A methionine in a loop of the target, a restriction endonuclease, offered its flexible, nonpolar side chain to a 76-residue minibinder. All structures and binding effects described here were predicted, and none was measured.

Target sequence: MTEITKCLNEWNATIEALGCGKQSILIRKYSTTLNEFLLYPTVSYANKDNYLDSFKNEDIDFVKENTLPKSVDKKYEVKYYAKVEEIIEKSANRIGSLNKYHIWTRDHVSSYLDGNKAKVWLLRVYKLDKPILTKRSNGMVFANTNKKISLSNMKPVISDVEFNKIKEDIIG

Starting binder: MKVKEVKAIQKSDNEFLVVLKLENKYAEVIIKINGDGTTYITYIIESNSEEVKKRYEKAKDVLGEFDLEDFEDYFD

The two are predicted to dock like this:
């Protein structure tokens, strides 16, 4: 039985977009040598009155319904696991070609990058057999869940055919 | 002391100057992010200088890498 604790921290709405196939990438300014991790939600983004400005109009209702994870005593549900399929570089002025693979606005991504090259992480996302309520270690960007989480019987969130089409479009 | 807001300025490919708005001052934190998934803080300064305030105003919102609670243990 394969178990892991390593997780990547990310906005809950983005995690849920990855978990339903609305999104297939992360955009960062850095790479990783990690091949796999759980997705662990962050929630402070919702403290801003204008937090919805970061998300595309067509995704606003989805974001509103998925802003916060299920929570008990600062434990959040962990529902998804990701494999890093590939990381590519893309210049900031070319990142708009990937707009359909994430839920963020072009302005949000552009502001985040601030002229720097993007590291685009193509993720193969799986839904865990059962969600697990847990805390995580203190950690920035990456952390470890306090409970070991089983990967048994996890299922990909999109089909291989759909994923391969996305990969072909992004990577060429 | 509670952290009210977190913003960042990229210093290099894997290094950020994180600017925090606290209840009555600002703090600057330099964070290095390694490719193996580890992160570490190399430097923390608390300040109310006009220079730090200007950097805070120019800094960008961070994506989901951080929660406010990640920084609370560093400030009394």
């Amino acid at each position: 039985m394969t178990e892991i604790t390593k997780c990547l921290n990310e906005w809950n709405a983005t995690i849920e977009a990855l978990g339903c196939g609305k999104q297939s990438i992360l955009i960062r300014k850095y790479s990783t040598t990690l091949n796999e991790f759980l997705l662990y939600p962050t929630v402070s983004y919702a403290n801003k009155d204008n937090y919805l400005d970061s998300f595309k109009n067509e995704d606003i209702d989805f974001v509103k319904e998925n802003t916060l994870p299920k929570s008990v005593d600062k434990k959040y549900e962990v529902k998804y696991y990701a494999k890093v399929e590939e990381i590519i570089e893309k210049s900031a002025n070319r990142i708009g070609s990937l707009n359909k693979y994430h839920i963020w606005t072009r302005d949000h991504v552009s502001s985040y990058l601030d002229g720097n090259k993007a590291k685009v992480w193509l993720l193969r996302v799986y839904k865990l057999d059962k969600p697990i309520l847990t805390k995580r270690s203190n950690g920035m960007v990456f952390a470890n869940t306090n409970k070991k989480i089983s990967l048994s019987n996890m299922k990909p969130v999109i089909s291989d055919v759909e994923f391969n089409k996305i990969k072909e479009d992004i990577i060429g | 002391m509670k952290v009210k807001e977190v913003k960042a300025i990229q210093k290099s490919d894997n290094e950020f100057l994180v600017v925090l708005k606290l209840e009555n001052k600002y703090a600057e934190v330099i964070i290095k992010i390694n490719g193996d998934g580890t992160t570490y803080i190399t430097y923390i300064i608390e300040s109310n200088s006009e220079e730090v305030k200007k950097r805070y105003e120019k800094a960008k919102d961070v994506l989901g890498e951080f929660d406010l609670e990640d920084f609370e243990d560093y400030f009394d």

That methionine, target M140, lay against binder I31, T39, I41, F66, D70 and F71. Nearby, a binder loop spanning positions 60 to 67 ran across target R28, H108 and Y112. Each round mutated the best design so far, called the template. Below, target residues are labelled as such, and all others belong to the binder.

## Round 1

The grip of the Q10R/D36F/D67I/F71Y variant on the target was predicted to loosen greatly. Q10 had hydrogen-bonded to target N116, loop residue D67 to target V43 and S44, and F71 had rested on target M140, while D36 was peripheral. Isoleucine cannot make aspartate's side-chain hydrogen bonds, but the variant had no reliable pose, so the cause remained open. The template stayed.

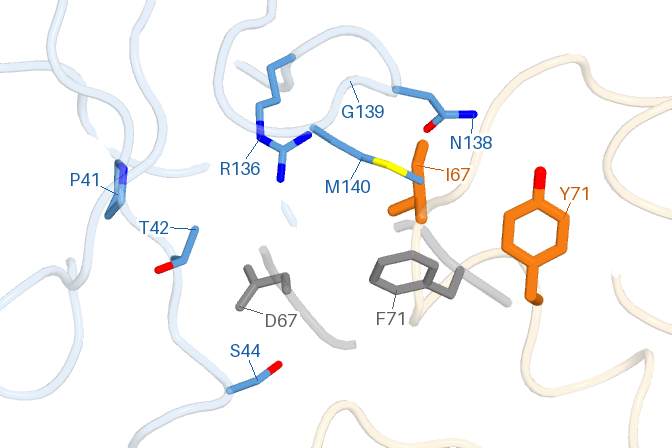
D67I and F71Y, overlaid on the earlier design's pose near target T42, S44 and M140, with old side chains gray, new ones orange and target residues blue. Dashes in these pictures mark polar contacts in a single prediction; the description keeps to bonds found in a majority of the models.

## Round 2

Upon I31L, the complex was predicted to form more readily. Both isomers, on the third strand, packed against target M140, while T39 lost its contacts with target M140 and V141. Leucine's branching may have fitted the methionine better, though the contacts did not establish this. I31L entered the template.

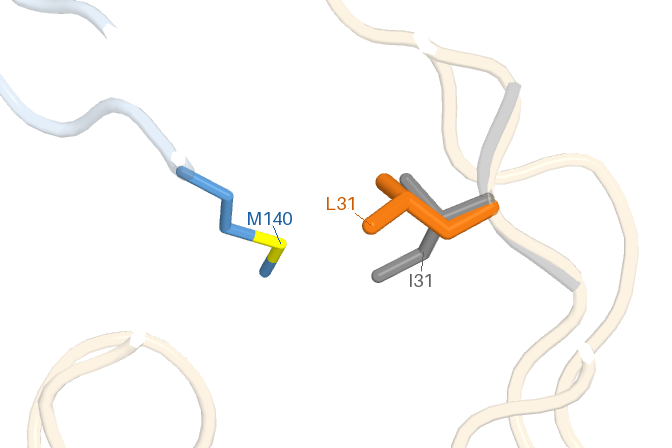
I31L beside target M140.

## Round 3

The bottom line on T38S/T39K/D61P/L63V was much poorer predicted binding. L63 had lain against target W104, H108 and Y112, whereas the shorter valine reached only the tyrosine. Proline gave up D61's salt bridge to target K48. K39 gained hydrogen bonds to the target backbone, and position 38 made no steady contact. Lost aromatic packing was a plausible but unisolated cause, and the variant was dropped.

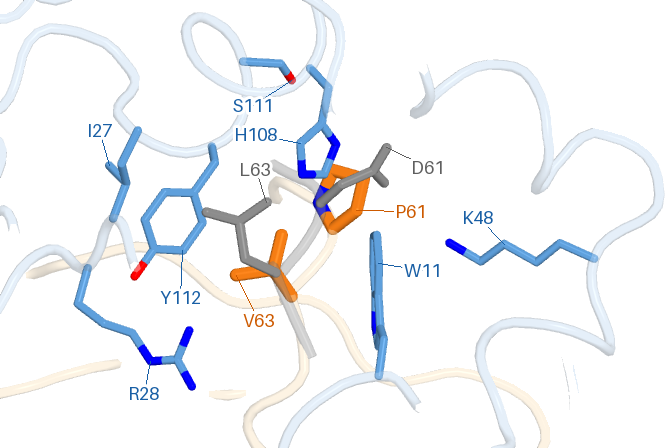
L63V and D61P with target W11, K48, H108 and Y112.

## Round 4

Relative to the template, N24D/T39F/D61P/L68A made the modelled interaction stronger. On the fourth strand, F39 covered target G139 and M140, where threonine had only grazed the methionine. P61 traded the salt bridge for packing on target H108 and S111, and the backbones of V62 and L63 gained hydrogen bonds to target H108 and R28, respectively. A68 kept a backbone bond to target S44, and position 24 stayed off the interface. Credit could not be divided, and all four mutations were carried forward.

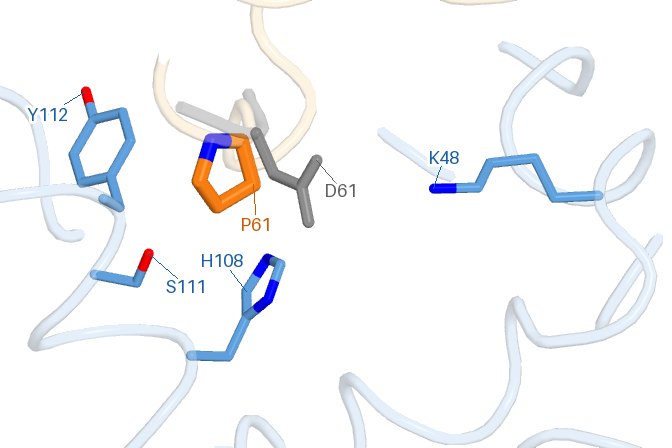
D61P near target K48, H108, S111 and Y112.

## Round 5

Variant F39K behaved as a compromised binder in the prediction. Lysine still touched target M140 and hydrogen-bonded to its backbone, but no longer covered target G139. A flat aromatic ring apparently suited this loop better than a flexible, charged chain. F39 was kept.

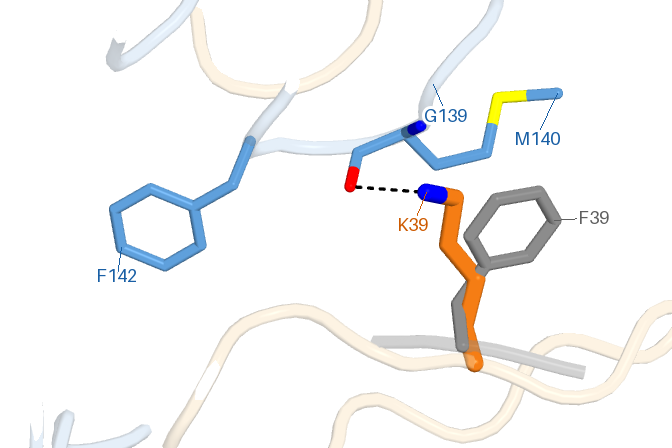
F39K beside target G139, M140 and F142.

## Round 6

The binder with L63F/G64R/D67G/F71V was expected to bind far less avidly than the template. L63 had nestled among target I27, W104 and Y112, G64 had skimmed target W11, D67 had hydrogen-bonded to target S44, and F71 had contacted target M140. Larger residues at 63 and 64 might have crowded the loop, but no dependable pose emerged to show it. The variant was discarded.

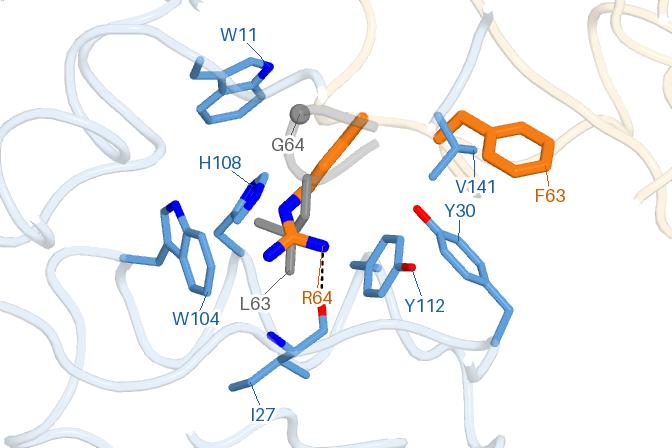
G64R and L63F among target W11, I27, W104 and Y112.

## Round 7

The computed grip of the E65S variant loosened sharply. This loop glutamate had stretched across target R28, Y30, Y112 and V141, hydrogen-bonding to Y112 and, through its backbone, to V141. Serine retained contact only with target R28 and Y30, and V62 lost its bond to target H108. The position probably needed glutamate's reach, and perhaps its charge beside the arginine. E65 stayed.

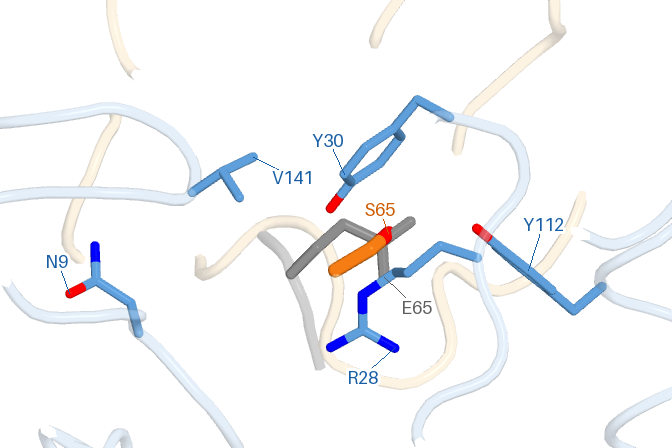
E65S with target R28, Y30, Y112 and V141.

## Round 8

Upon F71I, the modelled complex formed about as readily. Isoleucine, in the second helix, packed on target M140 as phenylalanine had, suggesting that this contact did not require a ring. A few new hydrogen bonds elsewhere brought no clear gain, and the template was unchanged.

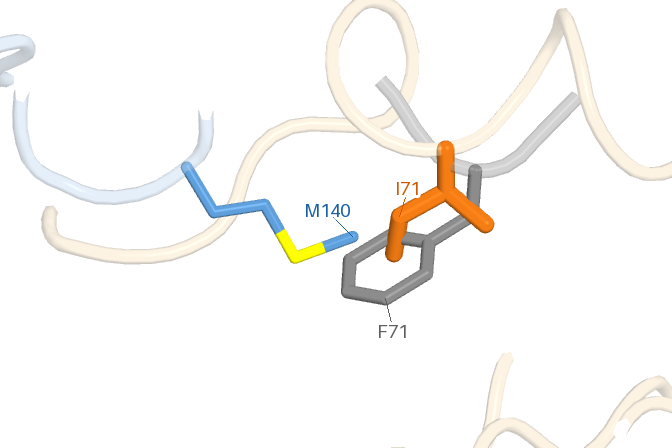
F71I beside target M140.

## Round 9

The bottom line on V62M was poorer predicted binding. Methionine only brushed target W11, H108 and Y112, and valine's backbone hydrogen bond to target H108 disappeared. Although E65 gained a salt bridge to target R28, I33 left target Y30. Compact valine may have held the loop in a better shape, and it was retained.

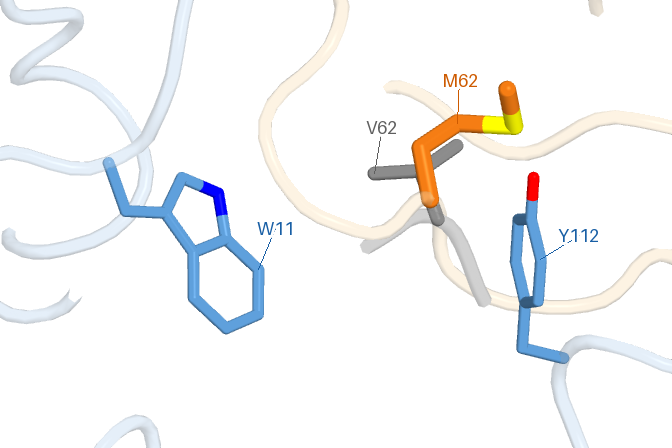
V62M near target W11 and Y112.

## Round 10

Relative to the template, A8S made the predicted interaction stronger. Alanine, on the first strand, had no steady target contact, and serine only grazed target K29, while E65 lost its hydrogen bond to target Y112. These contacts did not explain the gain. A8S joined the template.

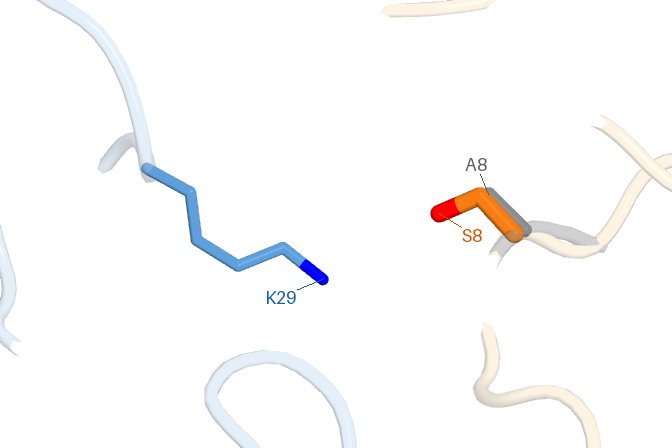
A8S near target K29.

## Round 11

Variant P61T behaved as a severely compromised binder in the model. Threonine kept contact with target H108 but lost S111. Farther away, L31 left target M140 and I33 left target V141, while other contacts formed. Such widespread shifts suggested that proline's rigid ring had helped position the binder. P61 remained.

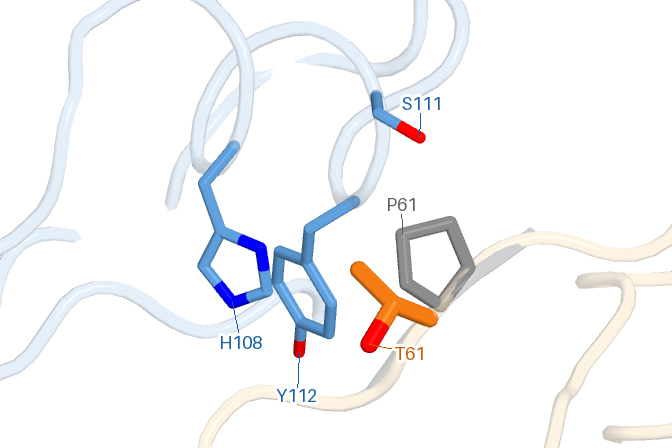
P61T with target H108, S111 and Y112.

## Round 12

The binder with E5D was expected to bind about as avidly as the template. Both acids, on the first strand, packed against target K48 and formed a salt bridge with it. The flexible lysine presumably accommodated either length. E5 was left in place.

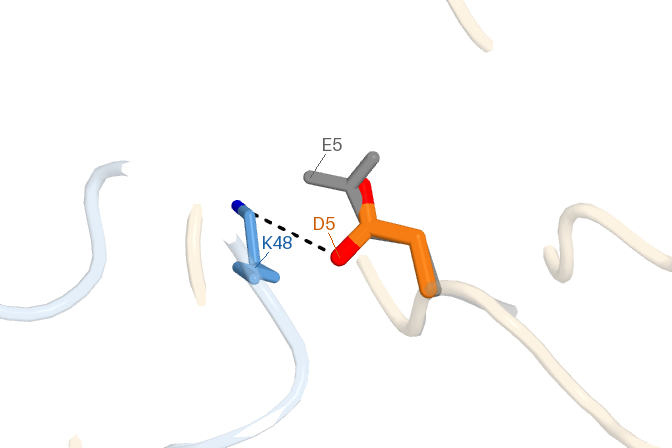
E5D beside target K48.

## Round 13

The grip of the E46S variant was predicted to loosen. Neither residue at this fourth-strand position made steady target contact, and E65 even regained its hydrogen bond to target Y112. The contacts left the decline unexplained, and the mutation was dropped.

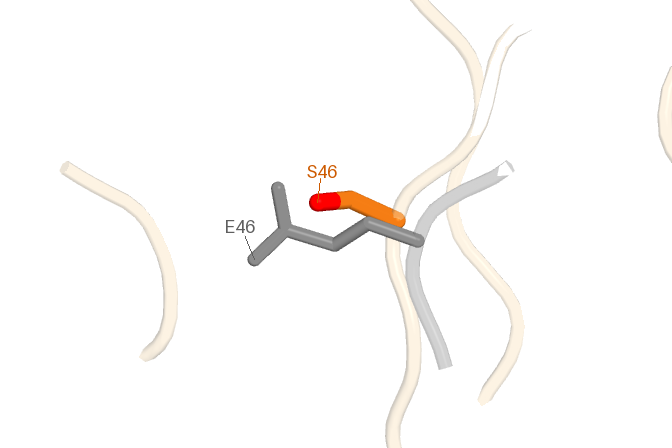
E46S, with no target residue close enough to be drawn.

## Round 14

Upon I41P, the complex was computed to form less readily. Neither residue steadily touched the target, but proline lacks the amide hydrogen used in strand pairing and may have distorted the sheet. Consistent with this, G35 lost hydrogen bonds to target T32 and T33, and F39 gained contact with target V141 as I33 lost it. I41 was kept.

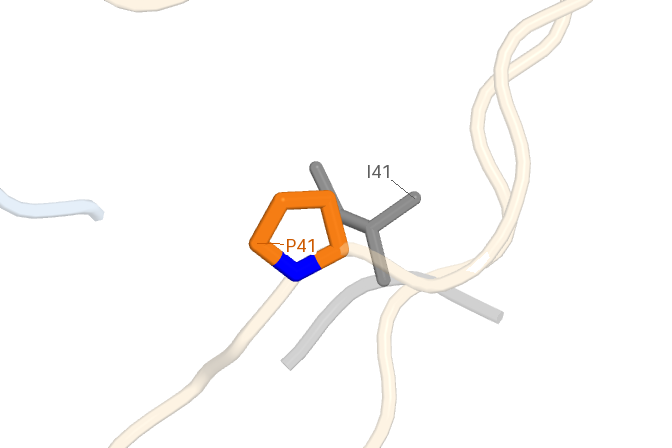
I41P, with no target residue near enough to show.

## Round 15

The bottom line on E5Y/K60N/V62W/D67E was far poorer predicted binding. Y5 and N60 forfeited salt bridges to target K48 and D114, respectively, while E67 preserved hydrogen bonding to target S44. W62 packed on target W104, H108 and Y112, but its backbone bond to H108 vanished and P61 lost its packing. Lost charge pairs and a displaced loop could both have contributed. The template stood.

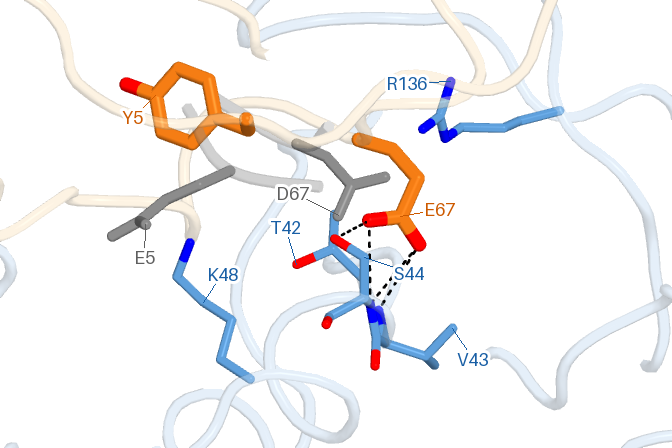
D67E and E5Y with target T42, V43, S44 and K48.

## Round 16

Relative to the template, L31I/G35E/F39A/L63P made the modelled interaction much weaker. I31 still touched target M140, but E35 lost glycine's backbone hydrogen bonds to target T32 and T33, and A39 uncovered target G139. P63 kept only target Y112, losing leucine's packing on target W11, I27 and W104 and its backbone bond to target R28. Blame could not be apportioned, and none was adopted.

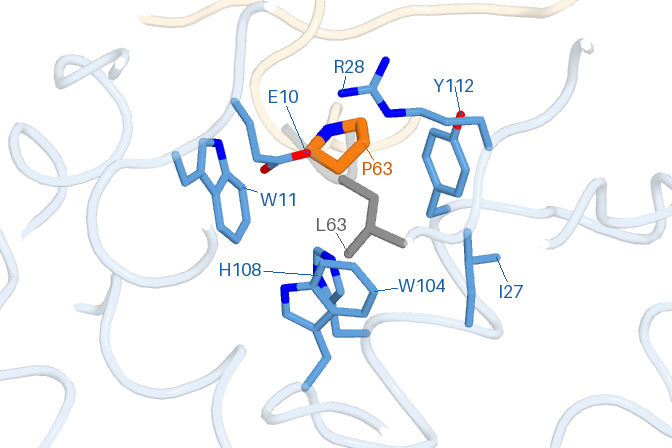
L63P among target W11, I27, R28, W104 and Y112.

## Round 17

Variant N48K behaved in the prediction as a binder roughly equivalent to the template. Neither side chain at this loop position made steady target contact, which probably explained the tolerance of added charge. The template was unchanged.

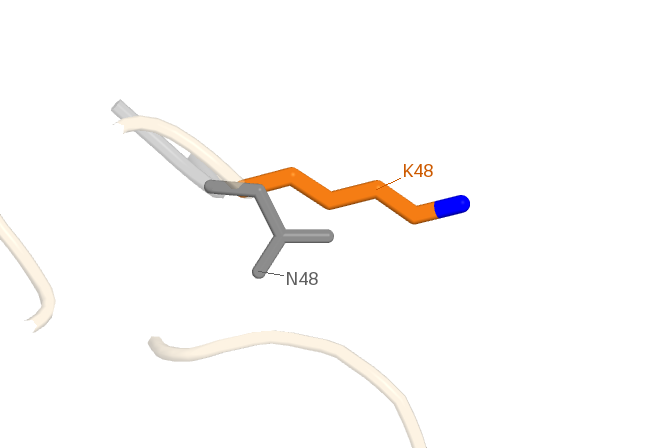
N48K, with no target residue within drawing range.

## What the target wanted

The best design came from round 10 and carried A8S/N24D/I31L/T39F/D61P/L68A. It was predicted to bind far better than the start, with a confidently modelled interface.

Final binder: MKVKEVKSIQKSDNEFLVVLKLEDKYAEVILKINGDGTFYITYIIESNSEEVKKRYEKAKPVLGEFDAEDFEDYFD

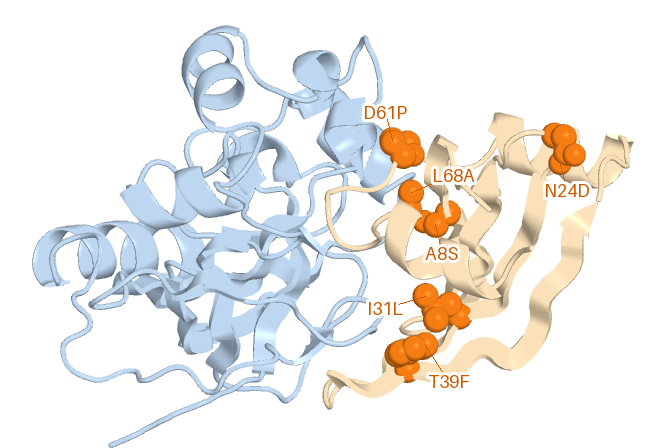
The final complex, with the target pale blue, the binder pale orange and side chains that differ from the start as orange spheres.

The predictions favored nonpolar cover for target M140: leucine over isoleucine at 31, phenylalanine over lysine at 39, and either phenylalanine or isoleucine at 71. Along the binder loop, they favored rigid P61 against target H108 and S111, compact V62, and the long acidic E65 across target R28, Y30 and Y112. Serine was preferred at 8, for unclear reasons.

L63 in the target's aromatic cluster, G35 against target T32 and T33, D67 at target S44, and the salt bridges from K60 and an acid at 5 also appeared worth keeping, although they were lost only in combined mutants. The predictions argued against shortening E65, enlarging V62, putting proline at 41 or serine at 46, and assuming that an extra hydrogen bond would compensate for lost packing.